The target was a bacterial antibiotic biosynthesis monooxygenase. The site combined a beta strand, a neighbouring helix and the C-terminal tail.

Target sequence: MIAREWKCRVPEFHSEGFTGYLYETGIKDSSATPGFQGAQIFRRSLAGKVELTLITYWDKLASIHAFAGDDISQARLYPEDEVYELEPELTVQHYEVIEHQLSPEL

Starting minibinder, 71 residues: DEIEEEEFETPNGPYLVMRGRFEDDDGEEYEVIQFFPFPRDIEDEEERERLVERMLEAFEEFMERLREAAS

Predicted starting complex, target first:
């Protein structure tokens, strides 16, 4: 199983709005791609901003290529990101999942 | 310390969404949202409910470990 990690920052007053937006867009698109296994959003405070981390889980690397294209290291950004004053990381990291205790079905 | 769950519909079927929130010792707020396949295609309602309970237990355990690591 492969984890795909993306990070960004938004102003604190946009934190809840962007979390909901990320859920409706980033997760929804990933979940429509065959091989998608699940996702997590982590949020932490950073001095008047909020850092959000989206982790998506995939059965194999080929499934991520089907989602993200040939260059899977590039983040997929959405037009409405500007409404939230998004400060995105433009690249994403990929990890082999060695062990997890998140779900009986994973 | 609040955990909430809801169903999320996708083109690939329903997913279970679990949300948890905590504060570390420095007062920094953390929120985790997990989004996993909902075992809706299980015909036996009791078996489906047991699977959902196990998913919630796994999430609670994950949140507790995360809280310990952040403290």
């Amino acid at each position: 199983m492969i984890a795909r990690e993306w990070k960004c920052r938004v102003p604190e007053f946009h934190s809840e709005g962007f979390t909901g937006y990320l859920y409706e867009t980033g997760i929804k698109d990933s979940s429509a791609t065959p091989g998608f296994q699940g996702a997590q959003i982590f949020r932490r405070s950073l001095a008047g901003k909020v850092e959000l981390t989206l982790i998506t889980y995939w059965d194999k690397l080929a499934s991520i290529h089907a989602f993200a294209g040939d260059d899977i290291s590039q983040a997929r950004l959405y037009p409405e990101d500007e409404v939230y004053e998004l400060e995105p990381e433009l690249t994403v990291q990929h990890y082999e999942v060695i062990e997890h205790q998140l779900s009986p079905e994973l | 310390d609040e955990i909430e769950e809801e169903e999320f519909e996708t083109p690939n079927g329903p997913y279970l969404v679990m949300r948890g929130r905590f504060e570390d010792d420095d007062g920094e707020e953390y929120e985790v949202i997990q989004f996993f396949p909902f075992p809706r295609d299980i015909e036996d309602e009791e078996e489906r409910e047991r699977l959902v309970e196990r998913m919630l237990e796994a999430f609670e355990e994950f949140m507790e470990r995360l809280r310990e690591a952040a403290s």

All structures and binding outcomes here were computed, and none was measured at the bench. Each step made replacements in the template, the best binder so far, and only a superior design took its place. At the outset, the binder's third strand paired with target residues A39 to S45.

## Step 1: Y30W

Y30W enlarged a third-strand ring that lay against target R44. The design was more likely to bind, by the model, and became the template. Tryptophan met the same arginine, perhaps offering it a broader face.

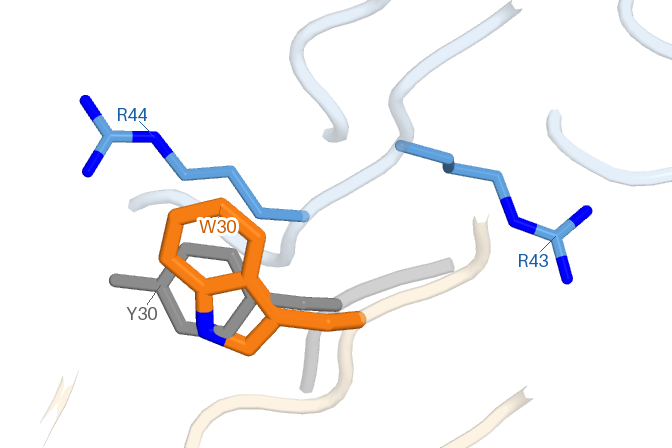
Y30W beside target R43 and R44, with the old side chain gray, the new one orange and target residues blue. Each close-up shows one of several predicted models, with close polar atoms joined by dashes; the description keeps to bonds found in a majority of the models.

## Step 2: T10S

T10S removed a methyl group from a loop threonine resting on target S31. By the score, the result was inferior. Serine only grazed S31, and binder F36 lost target L106, so reduced packing was a plausible cause.

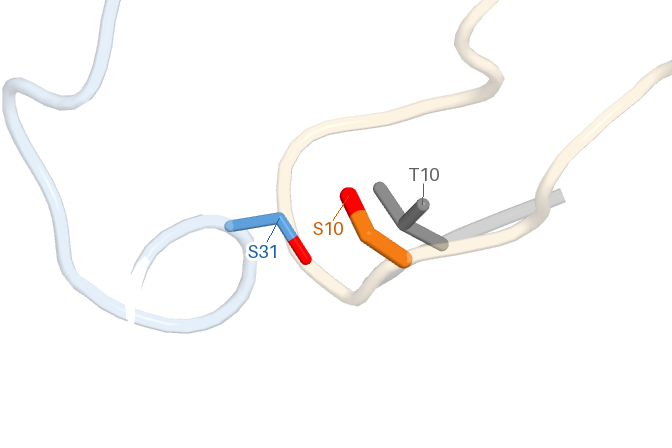
T10S beside target S31.

## Step 3: Y15L + F35L + R54Q

Second-strand Y15 had touched target S31 and F36, third-strand F35 had met target Y23, I27 and A39, and helical R54 had brushed target P104. Their replacements were superior by the score and were kept. L15 made little contact and Q54 stayed marginal, but L35 added target I41, suggesting that branched leucine fitted well between the target's helix and strand.

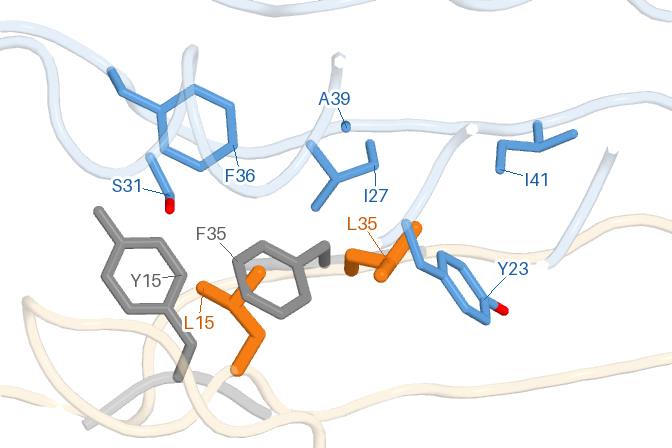
F35L + Y15L among target Y23, I27, S31, F36, A39 and I41.

## Step 4: I33T + L51V + A58R

I33 had leaned on target I41, while L51 and A58 skimmed the target's tail from the binder helix. The model rated this trio more likely to bind, and it was carried forward. T33 retained only its backbone hydrogen bond and V51 had no lasting contact, but R58 reached target P104, and binder W30 and P39 gained target F42 and E105. The added packing may have outweighed two hydrogen bonds lost elsewhere.

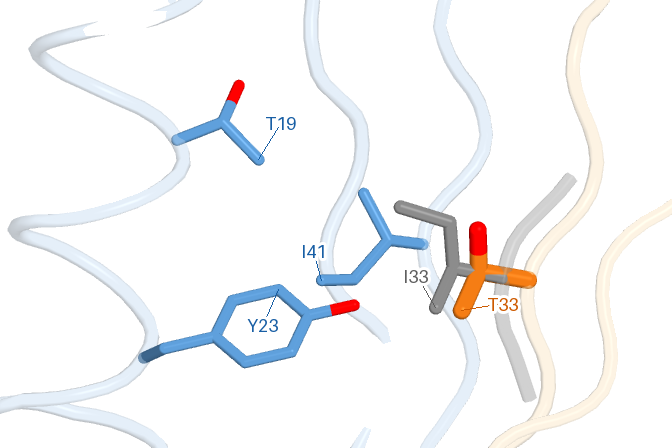
I33T near target T19, Y23 and I41.

## Step 5: F8R + L15G + E31Y + Q34E

First-strand F8 had covered target Y23, I27 and K28, E31 had formed a salt bridge with target R43, and L15 and Q34 had made glancing contacts. The variant was far inferior by the score. No reliable complex emerged, so lost hydrophobic packing and charge pairing were only possible explanations.

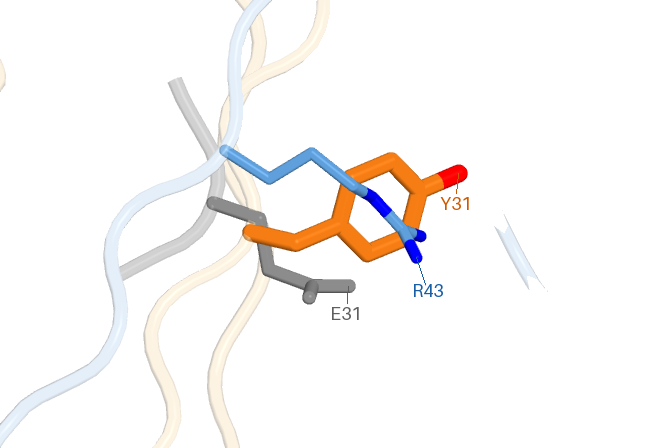
E31Y beside target R43.

## Step 6: E60R

E60R reversed a charge on the binder helix, at a position without stable target contact. The score was essentially unchanged, and the template stayed. Arginine found no partner either, presumably facing solvent.

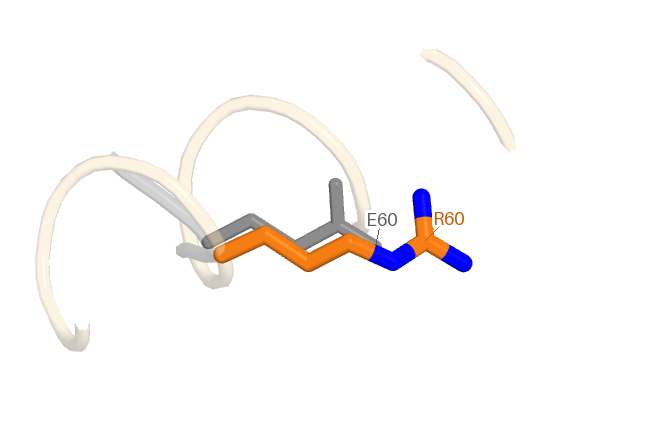
E60R, with no target residue near enough to draw.

## Step 7: T10S + F62L + S71Q

T10 had rested on target S31 and helical F62 on target L102, while terminal S71 was free. By the model, this design was about as likely to bind, and it was set aside. S10 hydrogen-bonded to S31 and its loop gained contacts, possibly offsetting the smaller L62's loss of L102.

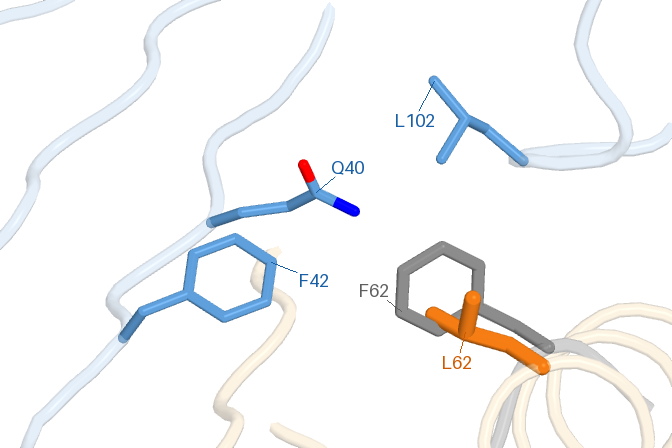
F62L near target Q40, F42 and L102.

## Step 8: F8L + V32I + Q54F

F8 had spanned the target helix, V32 had sat on target F42, and Q54 had grazed target P104. Binding became far less likely, by the model. I32 held F42 and F54 settled on P104, but L8 merely brushed target I27, and binder R58 lost P104. Removing the ring at position 8 was a likely cost, though never tested alone.

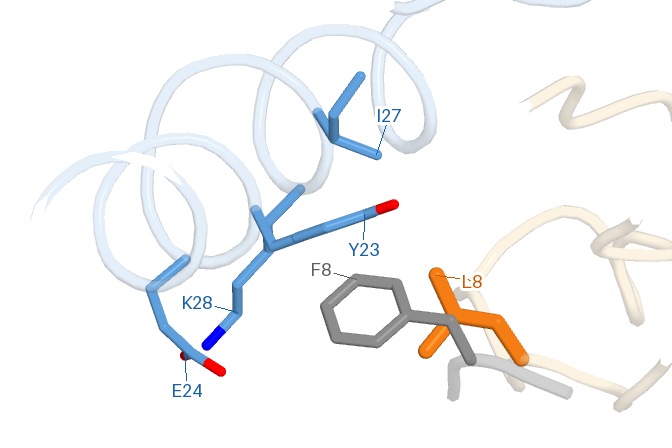
F8L facing target Y23, E24, I27 and K28.

## Step 9: T33K

T33K put lysine where threonine had bonded to target I41 through the backbone. This single replacement was far inferior by the score. The backbone bond survived, but K33 pressed against target Y23, which lost its hydrogen bond from binder R19. A long, positive side chain probably displaced that arginine.

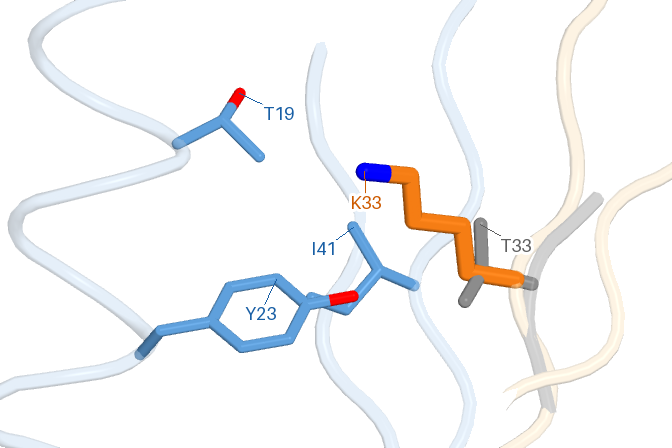
T33K near target T19, Y23 and I41.

## Step 10: E31A + Q34D + L35M + R58I

E31 had paired with target R43, Q34 had skimmed target Q40, L35 had contacted target Y23, A39 and I41, and R58 had met target P104. The model judged the combination less likely to bind. D34 bonded to Q40, M35 spread further and I58 shifted along the tail. Those contacts apparently could not repay the missing salt bridge and binder F8's reduced hold on the target helix.

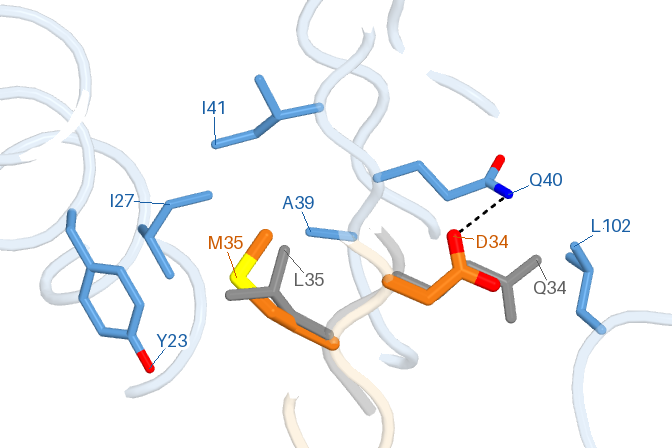
L35M + Q34D among target Y23, I27, A39, Q40, I41 and L102.

## Step 11: L15Y + R19I + P37Q

L15 had lightly touched the target helix, second-strand R19 had hydrogen-bonded to target Y23, and P37 had lain against target Q37. By the score, the design was far inferior. Its placement was too uncertain to read contacts, although isoleucine could not have supplied arginine's side-chain hydrogen bond.

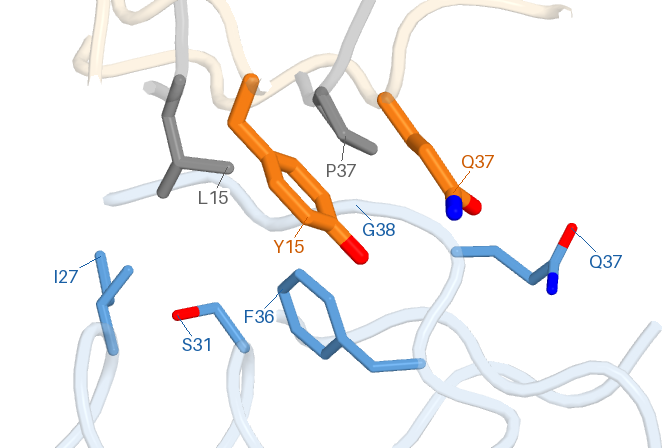
L15Y + P37Q near target I27, S31, F36, Q37 and G38.

## Step 12: E28T + D41E + F62L + E64R

E28 had grazed target S45 and F62 had touched target L102, while D41 and E64 lacked steady partners. This set was superior by the score and became the template. T28 lay against target R44, and binder E29 and Q34 regained hydrogen bonds to target S45 and Q40. Since L62 made little contact, a better-seated third strand seemed the likelier explanation.

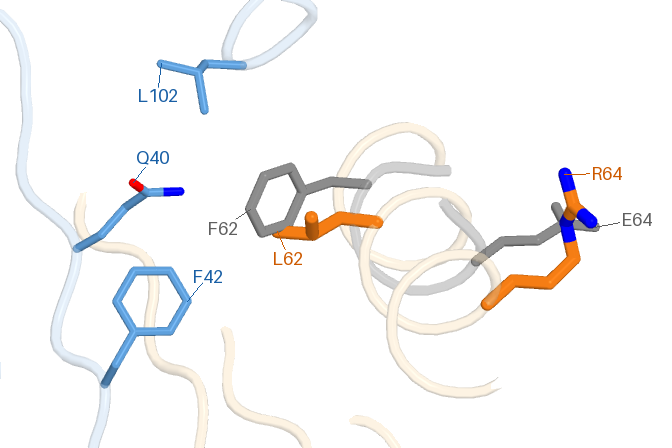
F62L + E64R with target Q40, F42 and L102.

## Step 13: E31W + F36Y + I42R

E31 had held target R43, binder F36 had nestled among target Q37, G38, L102, S103 and L106, and loop residue I42 had brushed target E105. The variant was much less likely to bind, by the model. W31 forfeited the salt bridge, and Y36 bonded to the backbone of L102 but lost Q37, G38 and L106. Either loss could have mattered.

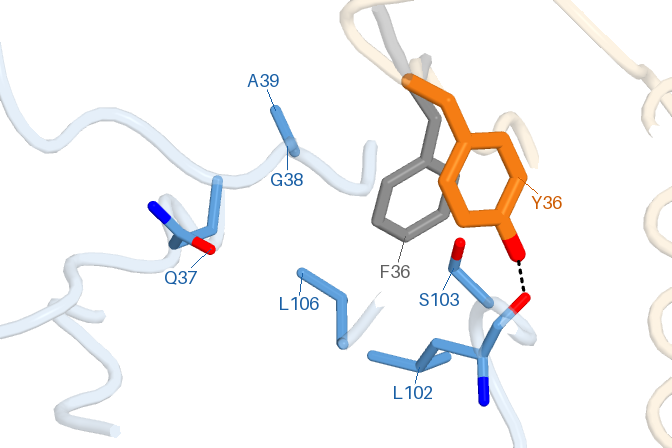
F36Y among target Q37, G38, A39, L102, S103 and L106.

## Step 14: W30Y + L35F + V51A

W30 had covered target F42 and R44, L35 had sat between the target's helix and strand, and V51 now touched target E105. The outcome was inferior by the score. F35 added target I27, but Y30 lost F42 and A51 left the tail, suggesting that the two smaller side chains gave up useful packing.

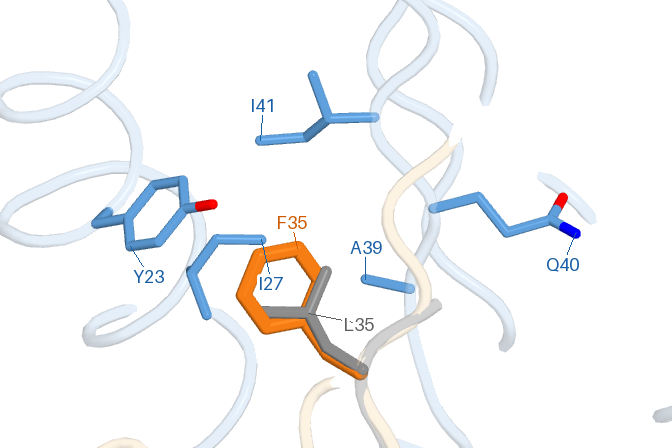
L35F among target Y23, I27, A39, Q40 and I41.

## Step 15: F8E + V32F + L62S

F8 had lain along the target helix, V32 on target F42, and L62 just within reach of target Q40. The model made this design far less likely to bind. F32 still met F42 and S62 stayed peripheral, but E8 had no steady contact, again pointing to a need for the ring.

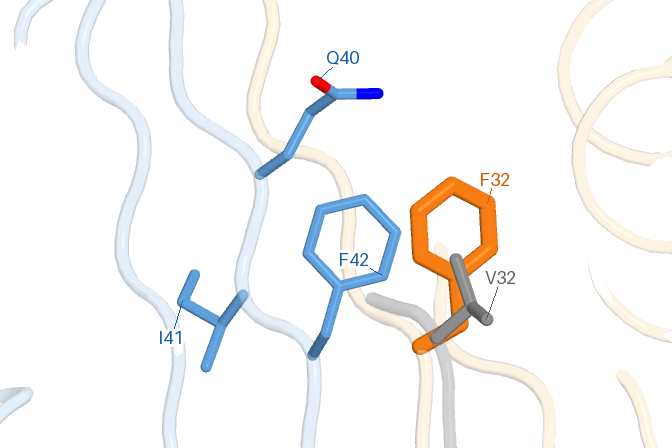
V32F beside target Q40, I41 and F42.

## Step 16: W30L + Q34N + V51Y

W30 had contacted target F42 and R44, Q34 target Q40, and V51 target E105. The score came out about level, so the template stood. L30 lost F42, N34 kept the hydrogen bond to Q40, and Y51 bonded to target S103 while resting on P104. Gains at the tail may have balanced losses along the strand.

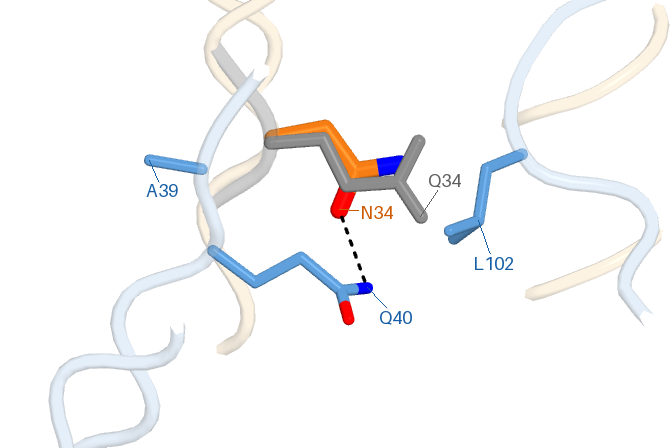
Q34N near target A39, Q40 and L102.

## Step 17: T10S + M18F + R21T + E45P

T10 had skimmed target S31, whereas M18, R21 and E45 had no persistent target contacts. These replacements proved inferior by the score. S10 bonded to S31, but binder R19 and E29 lost their hydrogen bonds to target Y23 and S45. The cause may have been indirect, such as proline disturbing the binder helix.

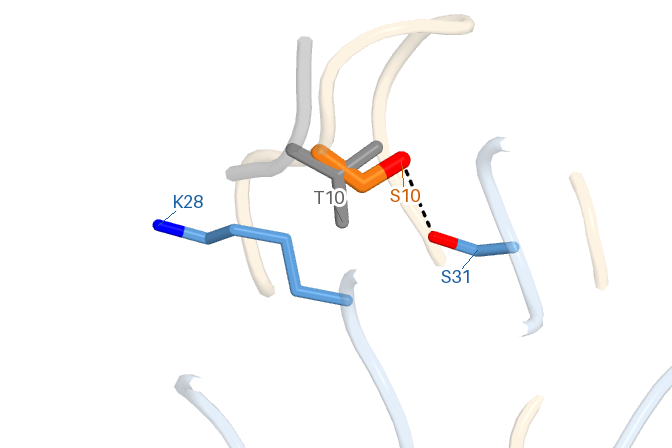
T10S near target K28 and S31.

## What the predictions favored

The best design came from step 12 and was far more likely to bind than the start, by the model, with a confidently predicted interface. It carried Y15L + E28T + Y30W + I33T + F35L + D41E + L51V + R54Q + A58R + F62L + E64R.

Final sequence: DEIEEEEFETPNGPLLVMRGRFEDDDGTEWEVTQLFPFPREIEDEEERERVVEQMLERFEELMRRLREAAS

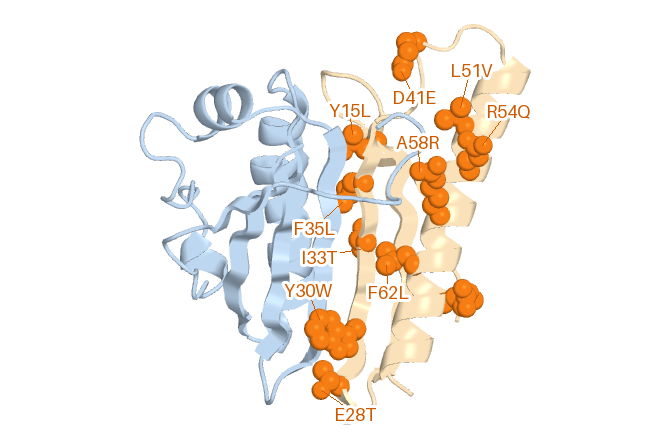
The final complex, with the target pale blue, the binder pale orange and side chains that differ from the start as orange spheres.

The predictions favored a binder strand paired with target A39 to S45. Along it, they preferred tryptophan at 30 over target F42 and R44, glutamate at 31 opposite target R43, a compact, uncharged residue at 33, a hydrogen-bonding group at 34 for target Q40, and leucine at 35. On the flanks, binder F8 and R19 engaged the target helix, while binder F36 and R58 engaged the tail.

The clearest things to avoid were lysine at binder position 33 and, less severely, serine alone at 10. Designs that gave up binder F8, R19, E31 or F36 also fell behind, although those replacements always came with others, leaving their individual costs uncertain.